The target is a nuclear transport factor 2 family protein from Flavobacteriaceae.

Target sequence: MENRAKKAANDLIDALIAGNVEKIENLLCDDCKIHLPFATEYGIHLESKLEALEYLKTNFGQPTCEEIIDRKSVASDETHAVVNFKGKLNKIKYEDKVYEYCVFCEVDQGKIKELYAII

Starting binder sequence: SKELAKRLLKKATAEVKPELIRVVELIQRLQAEGKGSDSVVLGVLIDAKRKIRRKFREYREEVRANQ

Co-folded model of the target and the binder:
């Protein structure tokens, strides 16, 4: 049996890579919060599903040339999950470089309630 | 100032990312040894969330102090 928090987190990663906007939308709680605290000087903090969808559609709304090289995930009691993976981001276009990502999720009934991503 | 903020951001990221990698490895080891009860794993994950938030706050304070 698959843990719902682990499944939701990994399904979100897969949807982002595929640019599957409909799946992304279905995976987010209406009141979800998404944080990229180290992405900019002040961090990126998306405080609603609407803000999150706008950001994700703009940045992940189409397939990327990104590859997942090594994915590991763990979860607790269907409410928290962490996914670590390596991949190439097309958005860092002047470097052909593999980056390591850590994505921490809080999940409510199979949907993302809160997420932190560390690049 | 922009170059300084980039350097401080890189430093903060370098402190947080290995911790999260170790968290995954720790949980995997605990579960393999039969020591990964839901409450133990949740505690580790909640602690990891607190560390992320603390490092972001420390980074913000360091940036502000150097402006």
């Amino acid at each position: 049996m698959e843990n719902r928090a682990k499944k939701a987190a990994n399904d979100l990663i897969d949807a982002l890579i595929a640019g599957n906007v409909e799946k992304i939308e279905n995976l987010l709680c209406d009141d979800c919060k998404i944080h990229l605290p180290f992405a900019t000087e002040y961090g990126i903090h998306l405080e609603s599903k609407l803000e999150a969808l706008e950001y994700l559609k703009t940045n992940f709304g189409q397939p990327t040339c990104e590859e997942i090289i090594d994915r590991k995930s763990v979860a607790s009691d269907e409410t928290h999950a962490v996914v670590n993976f390596k991949g190439k981001l097309n958005k860092i276009k002047y470097e052909d470089k593999v980056y390591e990502y850590c994505v921490f999720c809080e999940v409510d009934q199979g949907k993302i309630k809160e997420l932190y991503a560390i690049i | 100032s922009k170059e300084l903020a980039k350097r401080l951001l890189k430093k903060a990221t370098a402190e947080v990312k290995p911790e999260l990698i170790r968290v995954v490895e720790l949980i995997q080891r605990l579960q393999a040894e039969g020591k990964g009860s839901d409450s133990v794993v949740l505690g580790v994950l909640i602690d990891a969330k607190r560390k992320i938030r603390r490092k972001f706050r420390e980074y913000r304070e360091e940036v502000r102090a150097n402006q």

All structures and binding outcomes here are computed, and none has been checked by experiment.

The first candidate, K49N, is predicted to lose affinity for the target. In helix 2 of the binder, K49 packs against the target's F104 and forms salt bridges with E106 and E114. Asparagine still reaches F104, but it is short and neutral, and losing the salt bridges is the likely cost. The starting design remains the parent sequence.

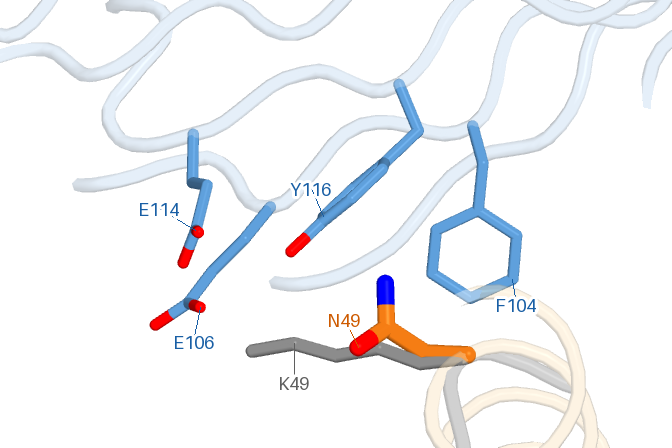
K49N near target F104, E106, E114 and Y116, with the old side chain gray, the new one orange and target residues blue. Here and below, any dashes link polar atoms that lie close in one sampled model; the text goes by what most predictions agree on, which may be fewer bonds.

L9F is expected to weaken the complex greatly. L9, in helix 1, rests against F38 in a target loop. With phenylalanine there, the binder has no reliable placement, so there are no new contacts to inspect. A rigid ring may fit poorly where the more flexible leucine sits.

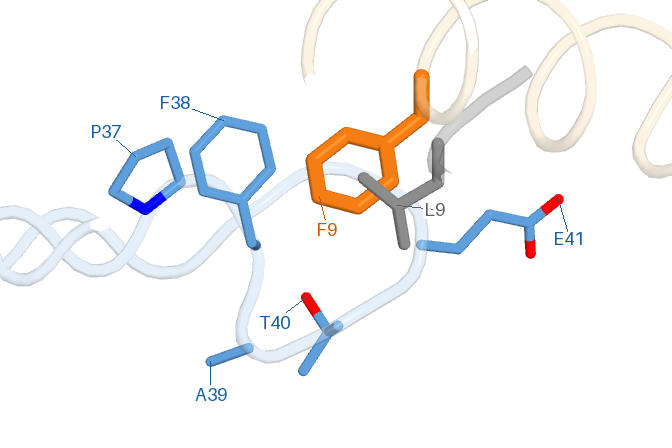
L9F beside the target's P37, F38, T40 and E41.

Judged against the parent sequence, K17E has a far looser predicted hold. The helix 1 lysine hydrogen bonds to the backbone of target E100 and I119, and packs against both and I118. The variant gives no dependable binding mode. Glutamate cannot donate those hydrogen bonds, and it would bring negative charge toward an already acidic spot.

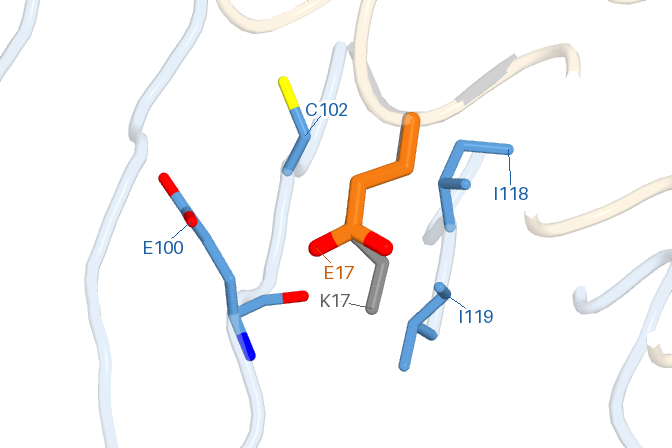
K17E with target E100, C102, I118 and I119.

Computationally, the binder carrying T13V compares very unfavorably with the parent sequence. T13, in helix 1, only grazes the target's F38, I118 and I119. Swapping its hydroxyl for a methyl looks harmless beside such hydrophobic neighbors, yet no convincing complex emerges. The contacts don't explain this result.

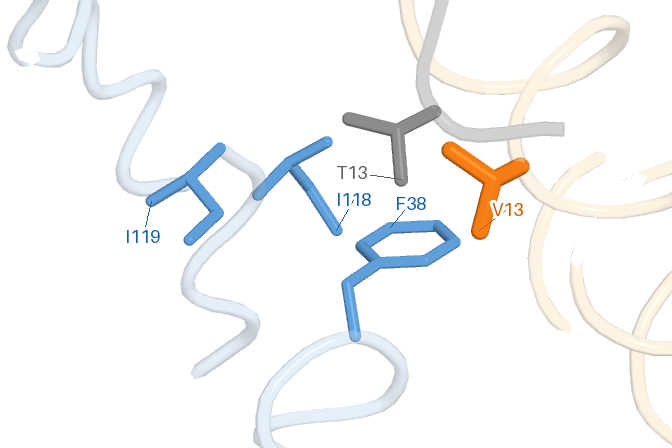
T13V alongside target F38, I118 and I119.

With L45R in place, the binder is predicted to bind much worse. L45 lies in helix 2, against S76, H80 and F104 of the target, and the arginine variant cannot be placed with confidence. A long, charged side chain is probably hard to accommodate where leucine covers an aromatic surface.

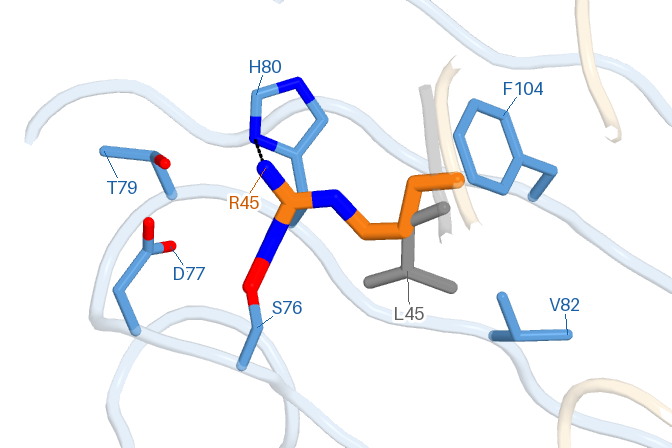
L45R among target S76, H80, V82 and F104.

A smaller residue at the same position, L45A, also loses predicted affinity, though less severely. Alanine keeps the contact with target F104 but no longer reaches S76 or H80. This suggests that the site tolerates a small side chain but rewards one that fills it.

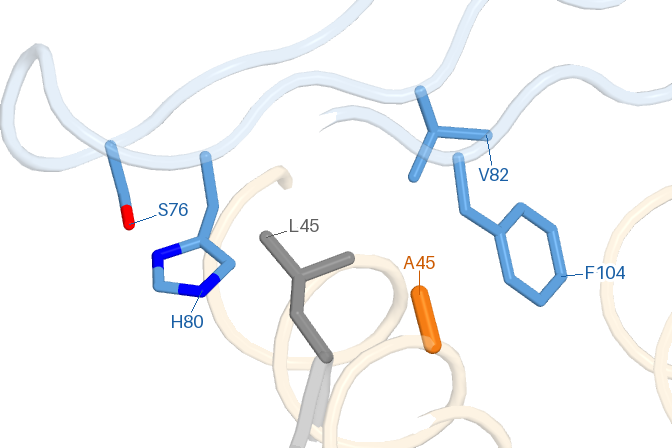
L45A and the target's S76, H80, V82 and F104.

K17W is expected to weaken the complex. Tryptophan packs against target E100, I118 and I119 as lysine does, and adds Y101 and C102, but the backbone hydrogen bonds disappear. Packing shifts elsewhere too: binder L20 and A48 gain target F104, while binder V16 loses I118 and V24 loses V82. Taken with K17E, this suggests that lysine's hydrogen bonding matters more than extra surface.

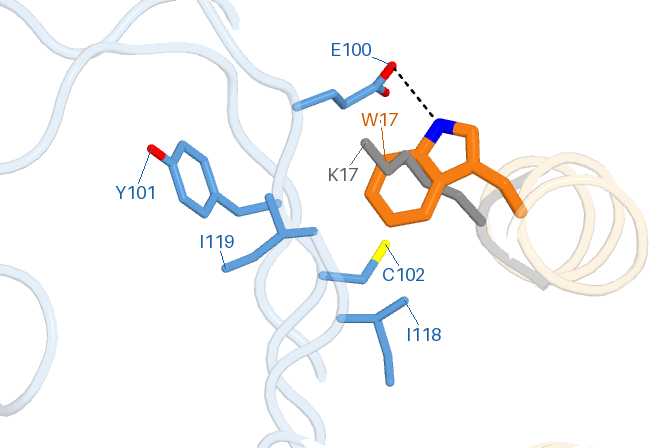
K17W against target E100, Y101, C102, I118 and I119.

The modelled hold of L20W is far looser than that of the parent sequence. From helix 1, L20 meets C102 and I118 on the target's strands. The tryptophan variant has no trustworthy docking arrangement, perhaps because the indole is too bulky to let the helix lie against the sheet.

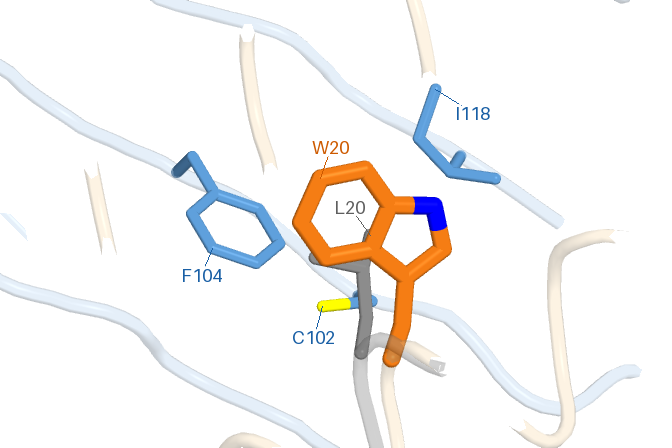
L20W facing target C102, F104 and I118.

In the calculations, Q28R fares much worse than the parent sequence. Q28, late in helix 1, packs on the target's V74, and with arginine the binder's position becomes uncertain. Added positive charge near target K72 could be unfavorable, but the original contact alone doesn't account for so large a drop.

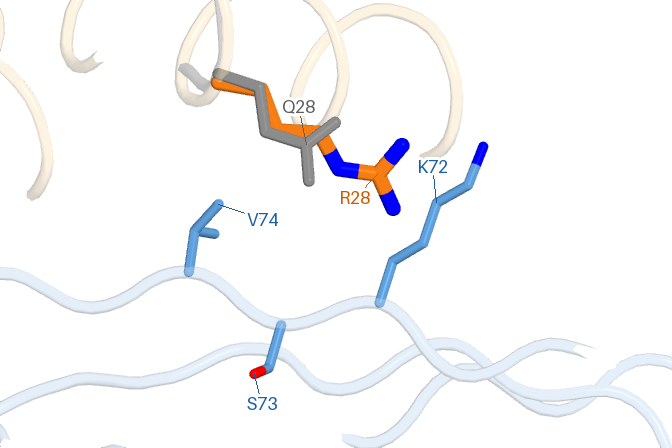
Q28R, with the variant laid onto the earlier design's pose, near target K72, S73 and V74.

With L45W, predicted binding is much worse. Leucine's contacts with target S76, H80 and F104 give way to no well-defined interface. Tryptophan is hydrophobic, so size and shape are the likelier problem: like arginine, it may need more room than this site offers.

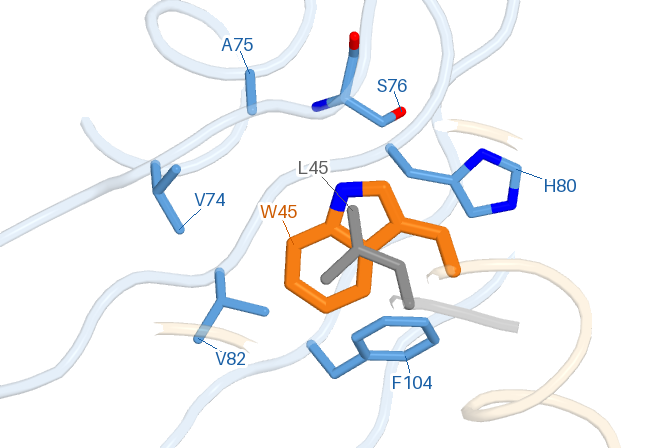
L45W surrounded by target V74, S76, H80, V82 and F104.

The L45H variant is predicted to lose affinity. Histidine keeps target H80 and F104, gives up S76 and picks up A81 and V82, while binder K55 gains a contact with target F38. Touching more residues does not make a better fit, and a flat, polar ring probably complements this surface less well than leucine. The parent sequence keeps L45.

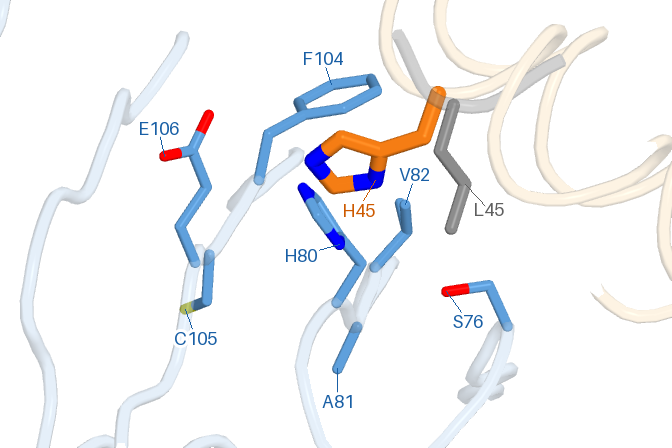
L45H next to target S76, H80, A81, V82 and F104.

V24A is expected to weaken the complex sharply. In helix 1, V24 packs against the target's V74 and V82, forming a small hydrophobic cluster on the sheet. Alanine leaves the binder without a credible placement, presumably because removing valine's methyl groups opens a gap in that cluster.

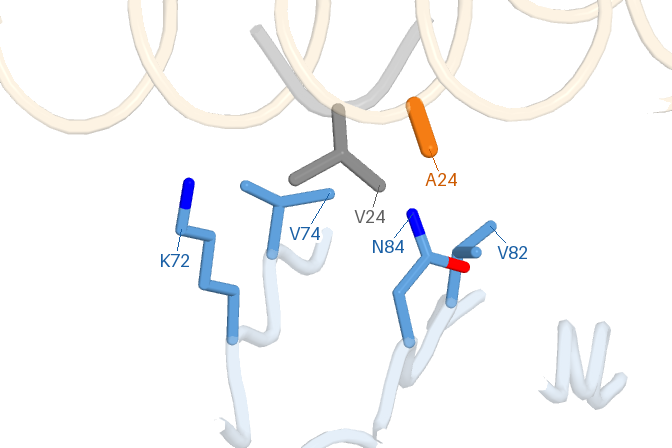
V24A, with the variant laid onto the earlier design's pose, by target K72, V74, V82 and N84.

Compared with the parent sequence, K49V has a much looser predicted hold, and no reliable complex is found. Like asparagine, valine cannot form the salt bridges to target E106 and E114. It also sets a nonpolar, beta-branched side chain in a helix beside those acids, which may be why it fares worse than asparagine.

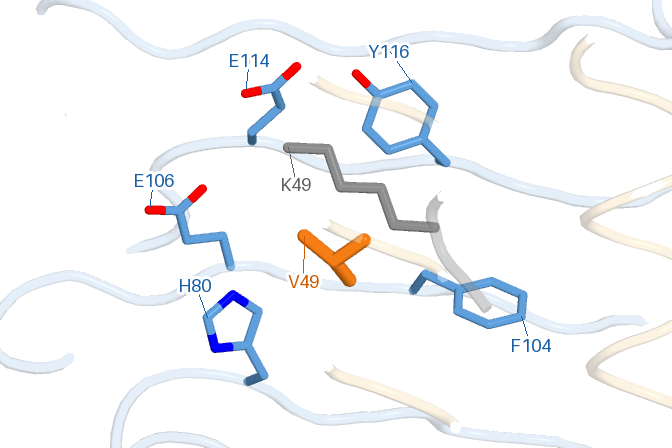
K49V opposite target H80, F104, E106, E114 and Y116.

Computationally, the binder carrying A12I compares unfavorably with the parent sequence. A12, in helix 1, sits against target F38. Isoleucine touches both P37 and F38, but the binder now docks differently. The added bulk may displace it, which would mean that alanine's small size helps it sit close to this loop.

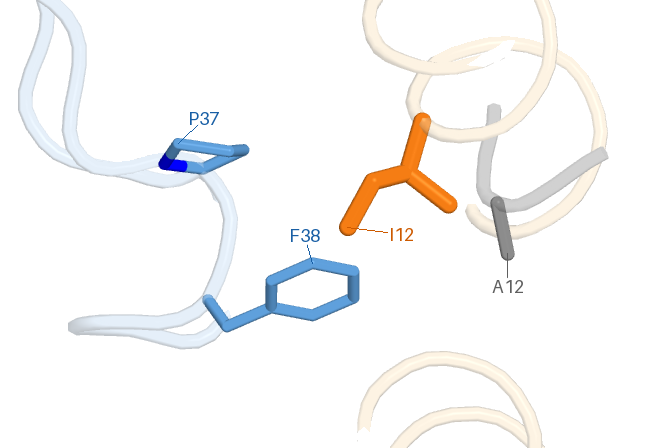
A12I, with the old binder laid onto the new pose, beside target P37 and F38.

With L42K in place, the binder is predicted to bind better. L42, in helix 2, packs on target S76 and H80. Lysine keeps both contacts and also reaches D77 in the target loop, packing against it and forming a salt bridge. Its hydrocarbon stem seems to do leucine's job while its charged tip gains a partner. The L42K variant becomes the parent sequence.

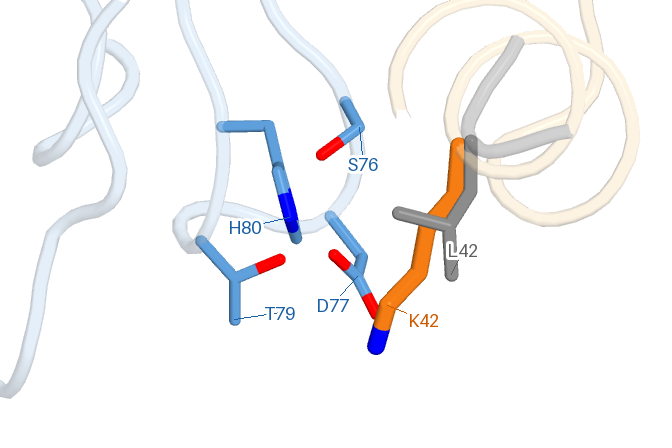
L42K with the target's S76, D77, T79 and H80.

Added to that parent sequence, P18S brings a large predicted gain in affinity. Neither proline nor serine at this helix 1 position makes a steady contact with the target, so the effect appears indirect. Proline lacks the amide hydrogen needed for regular helical hydrogen bonding, and replacing it may let the helix settle differently.

Elsewhere, binder L45 gains target A75 and binder I52 packs on F104. Binder A5, L9 and K17 lose their packing on target E41, T40 and E100, respectively. These shifts don't by themselves explain the size of the gain. P18S joins L42K in the parent sequence.

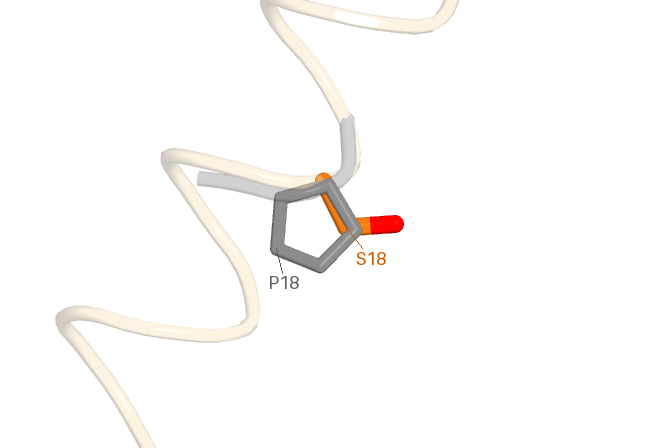
P18S, with no target residue close enough to be drawn.

V24I is expected to leave the complex about as strong as with the current parent sequence. Isoleucine retains valine's contacts with target V74 and V82 and adds N84. Binder K17 and I21 gain target C102 and N84, respectively, but binder E25 loses its salt bridge with target K72. Gains and losses may cancel, and the substitution is not carried forward.

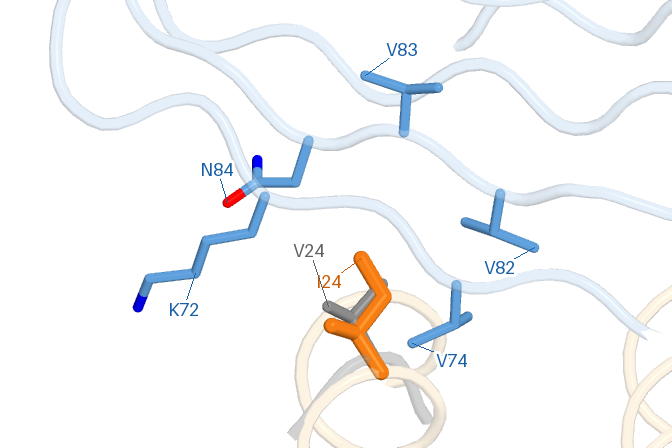
V24I near target K72, V74, V82 and N84.

The best design overall is the starting sequence with L42K and P18S. It has a confidently modelled interface and is predicted to bind far better than the start.

Final sequence: SKELAKRLLKKATAEVKSELIRVVELIQRLQAEGKGSDSVVKGVLIDAKRKIRRKFREYREEVRANQ

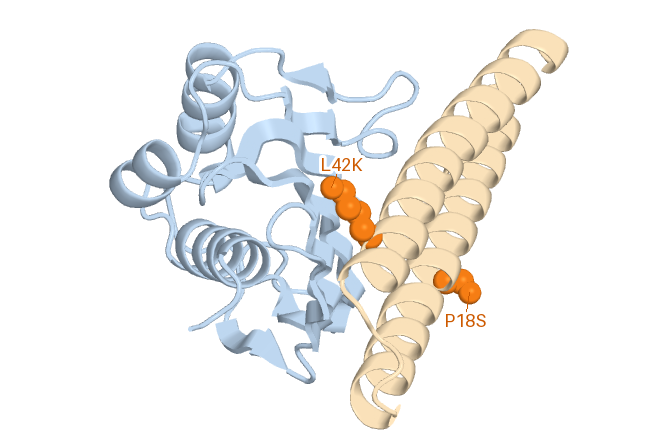
The whole final complex, with the target pale blue, the binder pale orange and the side chains that differ from the start as orange spheres.

For this target, the predictions favor two helices that lay well-fitted hydrophobic side chains across its sheet and the F38 loop. On the binder, that means leucine at 9 and a small alanine at 12 against target F38, leucine at 20 against C102, valine or isoleucine at 24 against V74 and V82, and leucine at 45 against H80 and F104. Binder V16, I52, F56 and Y59 extend this packing, and R53 hydrogen bonds to target Y116, though none of these is tested by substitution.

The predictions also favor lysines that reach specific partners: binder K17 to the backbone of target E100, K42 to D77, and K49 to E106 and E114. Serine is preferred to proline at binder position 18, even without touching the target, and T13 and Q28 are best kept. What they disfavor is extra bulk at 9, 12, 20 or 45, trimming 24 or 45 to alanine, a charged or polar residue at 45, and giving up lysine at 17 or 49, even for a side chain that touches more of the target.